The target is a DUF427 domain-containing protein from Aminobacter: MQTGTEELKIRTFDGTVTVTFSDAVIASTTRARVVCVEGEPDVFYIPFEDIYFEMLRAMDKNVHRPDWGMAHFWSVSAVGEAADDFMWAYLAPEPAAAAVANHGAFNPESAGISAVPAEHGIHSTALPDN

The starting binder is a nanobody, numbered sequentially rather than by an antibody scheme: QVQLVESGGGLVQAGGSLRLSCAASRRTERILAMAWFRQAPGKEREFVAKIKWDDGSTTYGDSVKGRFTISRDNAEYLVYLQMDSLKPEDTAVYYCAAVTGIQEGDDYTIRTYWGQGTQVTVSS

Computed backbone of the complex, before any changes:
């Protein structure tokens, strides 16, 4: 007898996601994944190749998530400011999280996260309005 | 959909052994992995063991490594947990879980199904 079913969805975000800390851009991507769980905010996962690691330092902190595997954490520092638990990632995730392997997710309490959907530009030959 | 049925729990003396079984039926979704979790009263659910369905590779929680063995019958979608050298700290309700994945339009949907659980009690 089934006692419950949990569900999440992973999709590609069609648009640009930018992550900032104070005045510094930490990441910028057009290839973000979005993890969606009903009743919870969406979480963007940004591929490592689009993250500027020079301002990040790996923390001696790991959290085991049985469904997803070991989450590794990074702190951030920029001129005059720092934050712990700024980014986390799954480096060798379980099958359920394979689509976000080596993608960073960012703590919304310290990260500025901007997601701008892609526009479907259609070149118009119509005369511009004044 | 996946329906999970656990069996094999019971009362055992410390140092003894038990074997749990879990059958996955009504399988309309592709199973990626099956796992055992446990929950003792007043504690959070704890990972015990997992087996990936594609290659049969296994992973164990630190508290059970070397004492517990997960195995499977691949064709029948049966999973077993052999529990040896049992300790009173192993007393818990043991849950079987199955993780599935399916592409539904633009979404890759991942579901985790849970069984009802089977009680394991280890007396000192």
């Amino acid at each position: 007898m089934q006692t419950g079913t949990e569900e999440l969805k992973i999709r590609t975000f069609d648009g640009t996601v930018t992550v900032t800390f104070s005045d510094a851009v930490i990441a910028s991507t057009t290839r973000a994944r979005v993890v969606c769980v009903e009743g919870e905010p969406d979480v963007f996962y940004i591929p490592f190749e689009d993250i500027y690691f020079e301002m990040l330092r790996a923390m001696d902190k790991n959290v085991h998530r049985p469904d997803w595997g070991m989450a590794h954490f990074w702190s951030v520092s920029a001129v005059g400011e720092a934050a712990d638990d700024f980014m986390w990632a799954y480096l060798a995730p379980e099958p359920a999280a394979a689509a976000v392997a080596n993608h960073g997710a960012f703590n919304p309490e310290s990260a500025g996260i901007s997601a701008v959907p892609a526009e479907h530009g259609i070149h118009s030959t119509a005369l511009p309005d004044n | 959909q996946v329906q999970l049925v656990e069996s094999g729990g019971g009362l055992v003396q410390a140092g003894g052994s038990l074997r749990l079984s879990c059958a996955a039926s009504r399988r309309t979704e592709r199973i990626l992995a099956m796992a055992w979790f446990r929950q003792a009263p007043g504690k959070e659910r704890e990972f015990v063991a997992k087996i990936k369905w594609d290659d049969g590779s296994t992973t164990y929680g630190d508290s059970v490594k070397g004492r517990f063995t997960i195995s499977r019958d691949n064709a029948e979608y049966l999973v077993y947990l052999q529990m040896d050298s049992l300790k009173p700290e192993d007393t818990a309700v043991y849950y079987c879980a199955a993780v599935t994945g399916i592409q539904e339009g633009d979404d890759y949907t991942i579901r985790t199904y849970w069984g009802q659980g089977t009680q394991v009690t280890v007396s000192s």

The site comprises the target's N-terminal strand and nearby loops. The binder's CDR3 loop pairs with that strand through backbone hydrogen bonds, while CDR1 and CDR2 meet the loop containing target Glu94 and Pro95. All structures and binding effects described here are computed, not measured. Each variant is compared with the baseline, the best design so far.

## Variant 1: Thr109 to Lys

Problem: In CDR3, binder Thr109 rests against target Glu7 and hydrogen-bonds to target Lys9. Does the binder bind better with Thr109 to Lys?

Solution: No, predicted binding is worse, so threonine stays. The variant cannot be placed reliably on the target. Repulsion from target Lys9 may outweigh any attraction to Glu7.

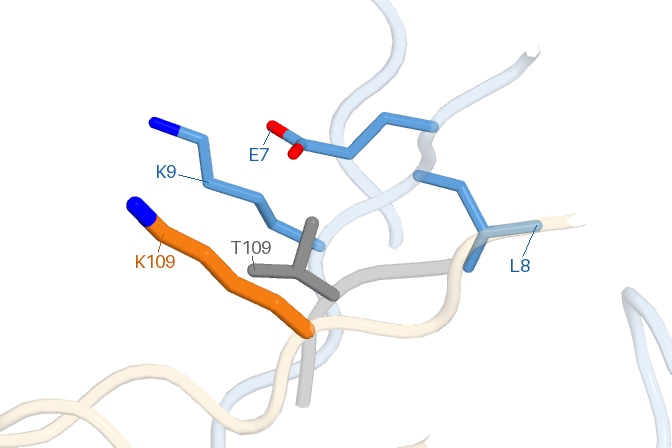
Binder Thr109 (gray) to Lys (orange), with target Glu7, Leu8 and Lys9 in blue. Only one of the repeated predictions is pictured each time, with dashes for its possible hydrogen bonds; only those that persist from model to model count as bonds in the text.

## Variant 2: Thr109 to Trp

Problem: Does Thr109 to Trp, at the same binder position beside target Glu7 and Lys9, weaken or strengthen the association?

Solution: It greatly weakens the predicted association and is dropped. Again, no dependable pose emerges. The bulky indole probably fits poorly where a small, strand-favoring threonine sits.

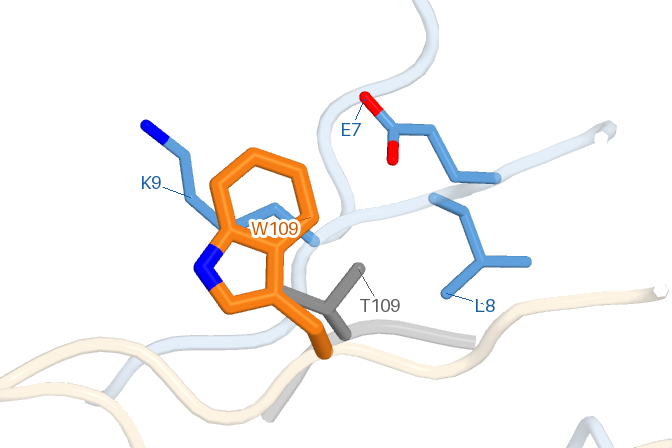
Binder Thr109 to Trp, beside target Glu7, Leu8 and Lys9.

## Variant 3: Ile110 to Glu

Problem: Binder Ile110, in CDR3, pairs with the backbone of target Leu8 and nestles against target Leu8, Ile10 and Ala96. What happens to binding with Ile110 to Glu?

Solution: Binding is predicted to deteriorate sharply, and isoleucine remains. The new contacts are uncertain, but burying a carboxylate in this nonpolar patch would cost hydration without supplying a partner charge.

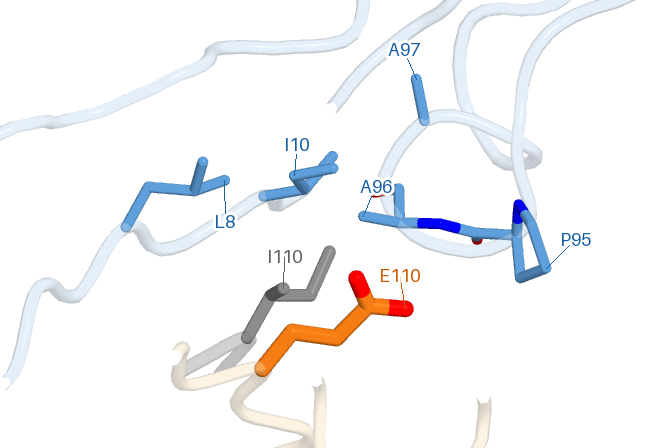
Binder Ile110 to Glu, overlaid on the baseline pose, with target Leu8, Ile10, Pro95, Ala96 and Ala97.

## Variant 4: Lys52 to Phe

Problem: In CDR2, binder Lys52 leans on target Pro95. Is the target bound better with Lys52 to Phe?

Solution: No, computed binding is about the same, and the baseline stands. The ring touches target Glu94 and Pro95, and binder Leu32 gains contact with target Ala96. The added contact brings no evident benefit.

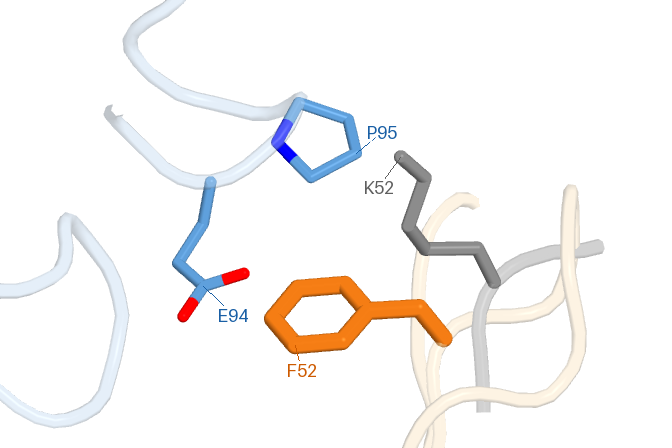
Binder Lys52 to Phe, near target Glu94 and Pro95.

## Variant 5: Arg111 to His

Problem: Binder Arg111, in CDR3, lies against target Thr5 and Glu7, forming a salt bridge with Glu7 but sitting near the positive target Lys9. Does Arg111 to His weaken or strengthen the association?

Solution: It does neither in the prediction, so arginine stays. Histidine keeps the packing and hydrogen-bonds to target Glu7, while binder Ile110 loses touch with target Ile10. Reduced repulsion may offset the missing salt bridge.

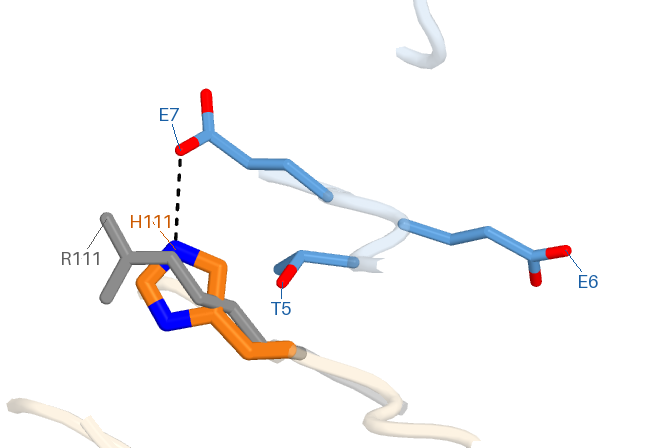
Binder Arg111 to His, alongside target Thr5, Glu6 and Glu7.

## Variant 6: Tyr108 to Leu

Problem: Binder Tyr108, in CDR3, shares a backbone hydrogen bond with target Ile10. What happens to binding with Tyr108 to Leu?

Solution: Binding is expected to stay level, and the substitution is not kept. Leucine retains the bond and adds packing against target Ile10. However, binder Ile110 loses contact with that residue, and binder Thr109 loses its hydrogen bond to target Lys9. The gain and losses may cancel.

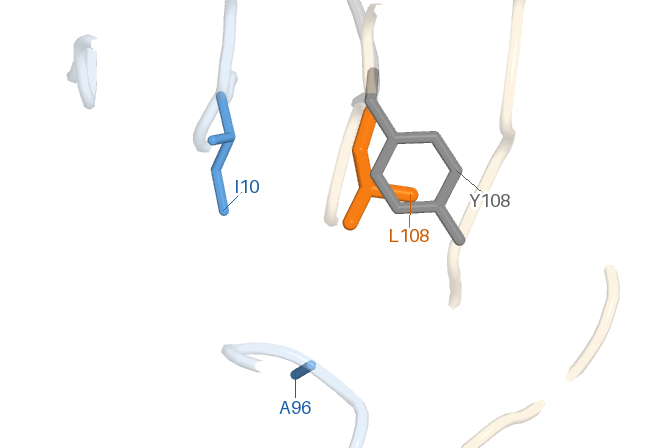
Binder Tyr108 to Leu, with target Ile10 and Ala96.

## Variant 7: Thr112 to Arg

Problem: Binder Thr112, in CDR3, pairs backbone to backbone with target Glu6. Does the binder bind better with Thr112 to Arg?

Solution: Yes, predicted binding is far better, and this becomes the baseline. Arginine preserves the backbone bond, lies along target Glu6 and forms a salt bridge with target Asp67, although binder Ile110 loses contact with target Ile10. The long, positive side chain probably helps by reaching an acidic loop beyond threonine's range.

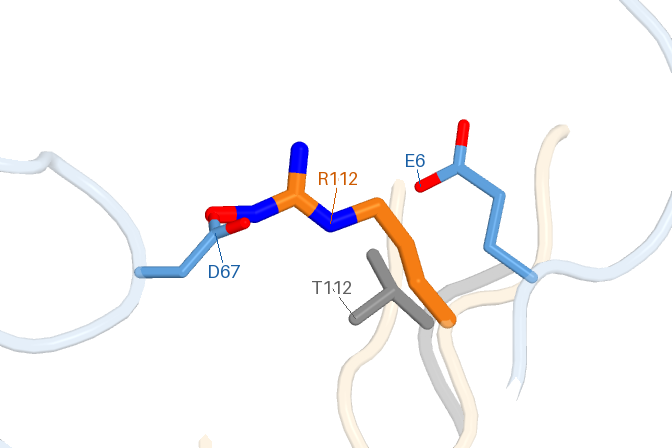
Binder Thr112 to Arg, with target Glu6 and Asp67.

## Variant 8: Arg112 to Leu

Problem: Binder Arg112 now engages target Glu6 and Asp67. Does Arg112 to Leu weaken or strengthen the association?

Solution: It severely weakens the modelled association, so arginine is retained. No trustworthy pose results. Leucine cannot form a salt bridge, which suggests that this acidic spot needs charge and reach rather than nonpolar bulk.

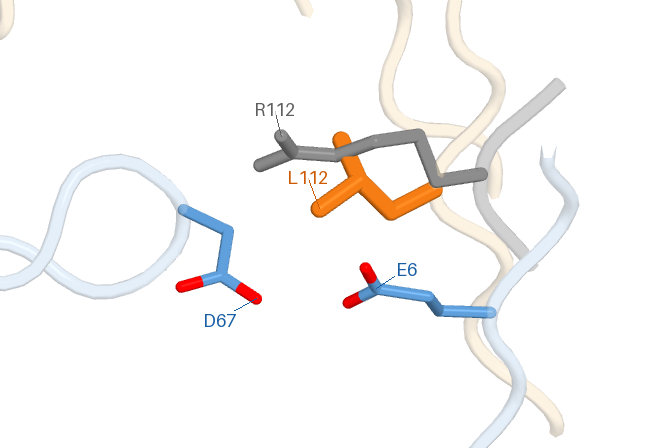
Binder Arg112 to Leu, with target Glu6 and Asp67.

## Variant 9: Leu32 to Val

Problem: In the baseline, binder Leu32 of CDR1 sits against target Pro95 and Ala96. What happens to binding with Leu32 to Val?

Solution: Computed binding deteriorates greatly, and leucine stays. Valine only grazes target Pro95. CDR3 packing also shifts away from target Lys9 toward Ile10 and Arg11. Valine may be too short, or its branching next to the backbone may suit this spot poorly.

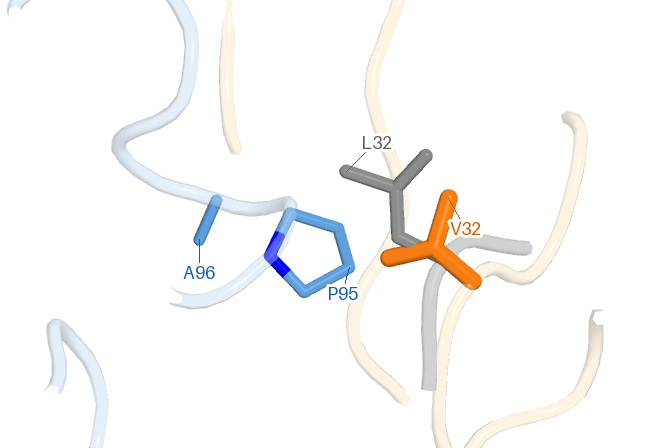
Binder Leu32 to Val, facing target Pro95 and Ala96.

## Variant 10: Asp106 to Gly

Problem: Binder Asp106, in CDR3, only brushes target Ile10 and Arg11. Is the target bound better with Asp106 to Gly?

Solution: No, predicted binding is worse, and aspartate remains. Glycine makes marginal contact with target Ile10, Thr12 and Arg33. Binder Asp107 shifts its packing from target Lys9 to Arg11, binder Glu104 loses its salt bridge to target Lys9, and binder Arg45 loses a hydrogen bond to target Gln2. Extra flexibility, or less negative charge near the target's arginines, may be responsible.

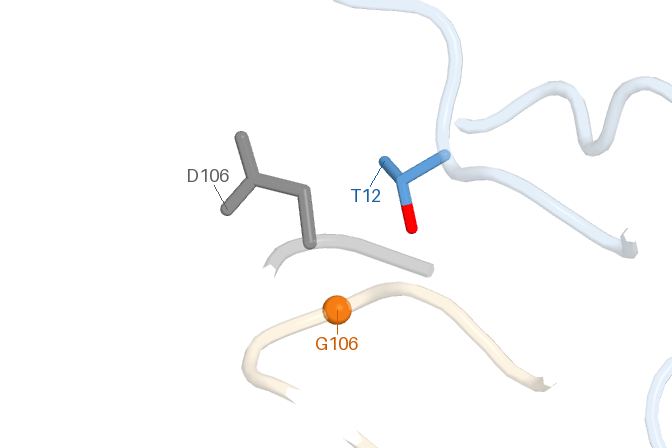
Binder Asp106 to Gly near target Thr12, with the baseline binder overlaid on the variant's pose.

## Variant 11: Asp107 to Gly

Problem: Binder Asp107, in CDR3, touches target Lys9 and forms a salt bridge with target Arg11. Does Asp107 to Gly weaken or strengthen the association?

Solution: It weakens the computed association substantially and is discarded. Glycine scarcely reaches target Lys9, Ile10 and Arg11. Hydrogen bonds from binder Thr109 to target Lys9 and binder Arg45 to target Gln2 also disappear, while binder Arg111 no longer sits near Lys9. Losing the salt bridge and loosening the loop are plausible causes.

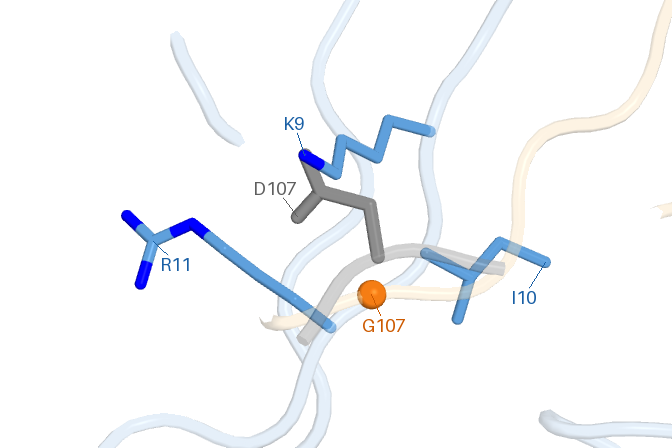
Binder Asp107 to Gly, beside target Lys9, Ile10 and Arg11.

## Variant 12: Asp54 to Asn

Problem: Binder Asp54, in CDR2, has only glancing contact with target Pro95. What happens to binding with Asp54 to Asn?

Solution: Binding is predicted to stay level, leaving the baseline unchanged. Asparagine has no persistent target contact, so this peripheral charge seems unimportant. The bond from binder Arg45 to target Gln2 is lost here too, suggesting that it contributes little.

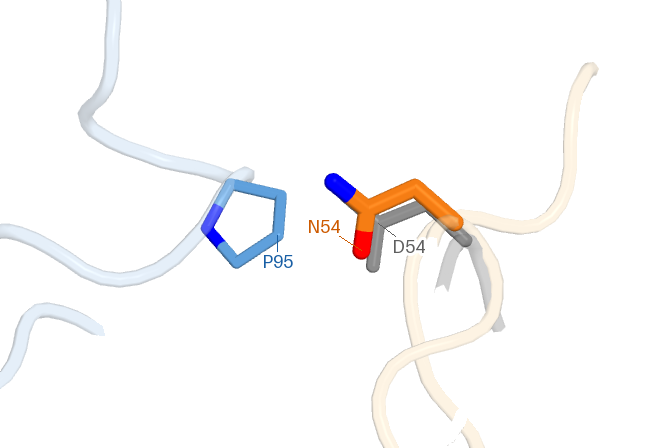
Binder Asp54 to Asn, with target Pro95.

## Variant 13: Leu32 to Ile

Problem: Binder Leu32 contacts target Pro95 and Ala96 from CDR1. Does the binder bind better with Leu32 to Ile?

Solution: No, modelled binding is far worse, so leucine is kept. Isoleucine touches both residues, and binder framework residues Phe47 and Trp114 gain contact with target Pro66 and Glu6, respectively. These contacts do not explain the loss. Isoleucine and valine both branch at the beta carbon, so shape may matter more than size.

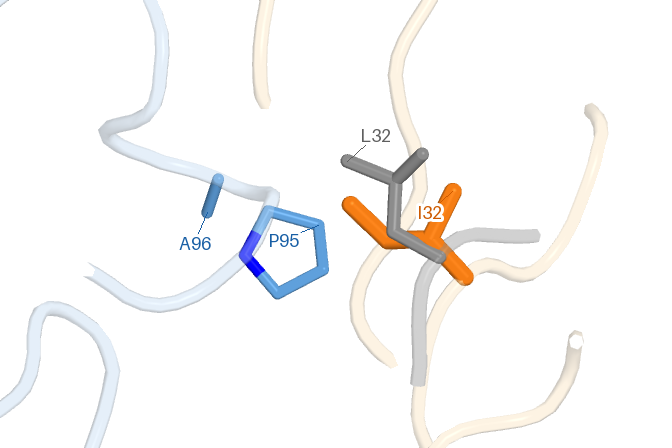
Binder Leu32 to Ile, facing target Pro95 and Ala96.

## Variant 14: Thr109 to Asn

Problem: Binder Thr109 now rests against target Glu7 and Lys9 and hydrogen-bonds to the latter. Does Thr109 to Asn weaken or strengthen the association?

Solution: It greatly weakens the predicted association and is set aside. Asparagine keeps only the packing against target Lys9, which also loses its salt bridge with binder Glu104 and its proximity to binder Arg111. With lysine and tryptophan also faring poorly, threonine's compact shape, hydroxyl and strand preference seem hard to replace.

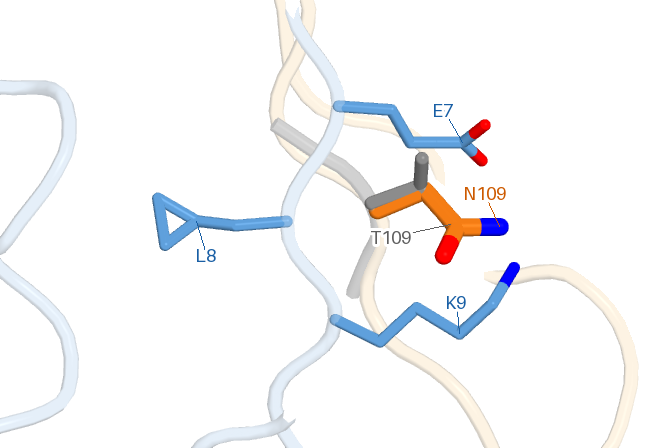
Binder Thr109 to Asn, beside target Glu7, Leu8 and Lys9.

## Variant 15: Gly101 to Gln

Problem: Binder Gly101, in CDR3, has no lasting contact with the target. What happens to binding with Gly101 to Gln?

Solution: Binding is predicted to improve, and Gln101 joins Arg112 in the baseline. Glutamine makes no steady target contact either, but binder Asp106 gains a backbone hydrogen bond to target Arg33. Binder Asp107 shifts its packing from target Lys9 to Arg11 and bonds to the backbone of target Thr12. The links from binder Glu104 to target Lys9 and binder Arg45 to target Gln2 are lost. Replacing a flexible glycine may help indirectly by settling the loop into a more favorable shape.

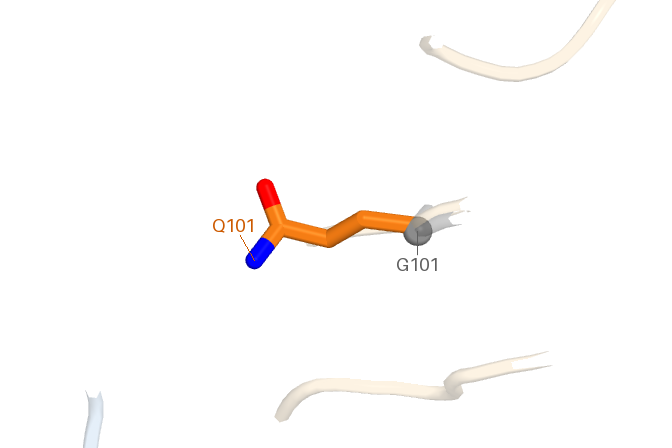
Binder Gly101 to Gln, with no target residue near enough to be drawn.

## Variant 16: Lys52 to Leu

Problem: Binder Lys52 still leans on target Pro95 from CDR2. Is the target bound better with Lys52 to Leu?

Solution: Yes, computed binding is better, and the substitution is kept. Leucine maintains the proline contact, and binder framework Tyr95 gains contact with target Met1. Leucine may cover the nonpolar ring without the cost of partly burying a charge. Phenylalanine gives no such gain, so shape may matter too, although that comparison uses an earlier baseline.

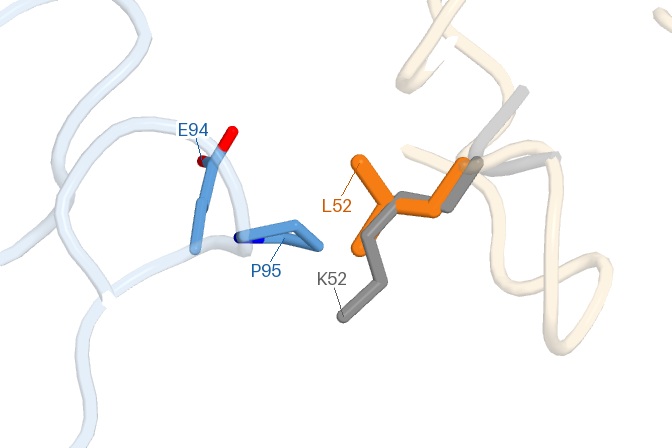
Binder Lys52 to Leu, near target Glu94 and Pro95.

## What the target wants

The best design combines Lys52 to Leu, Gly101 to Gln and Thr112 to Arg, and is predicted to bind far better than the starting binder, with a confidently modelled interface: QVQLVESGGGLVQAGGSLRLSCAASRRTERILAMAWFRQAPGKEREFVAKILWDDGSTTYGDSVKGRFTISRDNAEYLVYLQMDSLKPEDTAVYYCAAVTQIQEGDDYTIRRYWGQGTQVTVSS

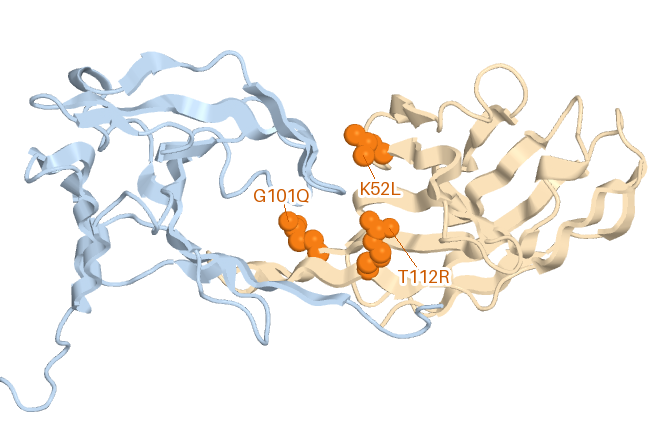
The final complex, with the target in pale blue, the binder in pale orange and the substituted Leu52, Gln101 and Arg112 as orange spheres.

The predictions favor a CDR3 that pairs with the target's strand, with binder positions 108, 110 and 112 bonding to the backbones of target Ile10, Leu8 and Glu6. Along this stretch, they favor a small hydroxyl-bearing threonine at 109, a nonpolar isoleucine at 110 and a long, positive arginine at 112, which finally forms salt bridges with both target Glu6 and Asp67. Aspartates at binder 106 and 107 suit the basic region around target Arg11 and Arg33, and glutamine at 101 appears to support the loop indirectly. Against target Pro95, leucines are preferred at binder 32 and 52, while binder Lys50 keeps an untested salt bridge to target Glu94.

Binder positions 54, 108 and 111 each tolerate the one alternative tried. The predictions disfavor beta-branched residues at 32, glycine at 106 or 107, larger side chains at 109, negative charge at 110 and a nonpolar replacement for arginine at 112.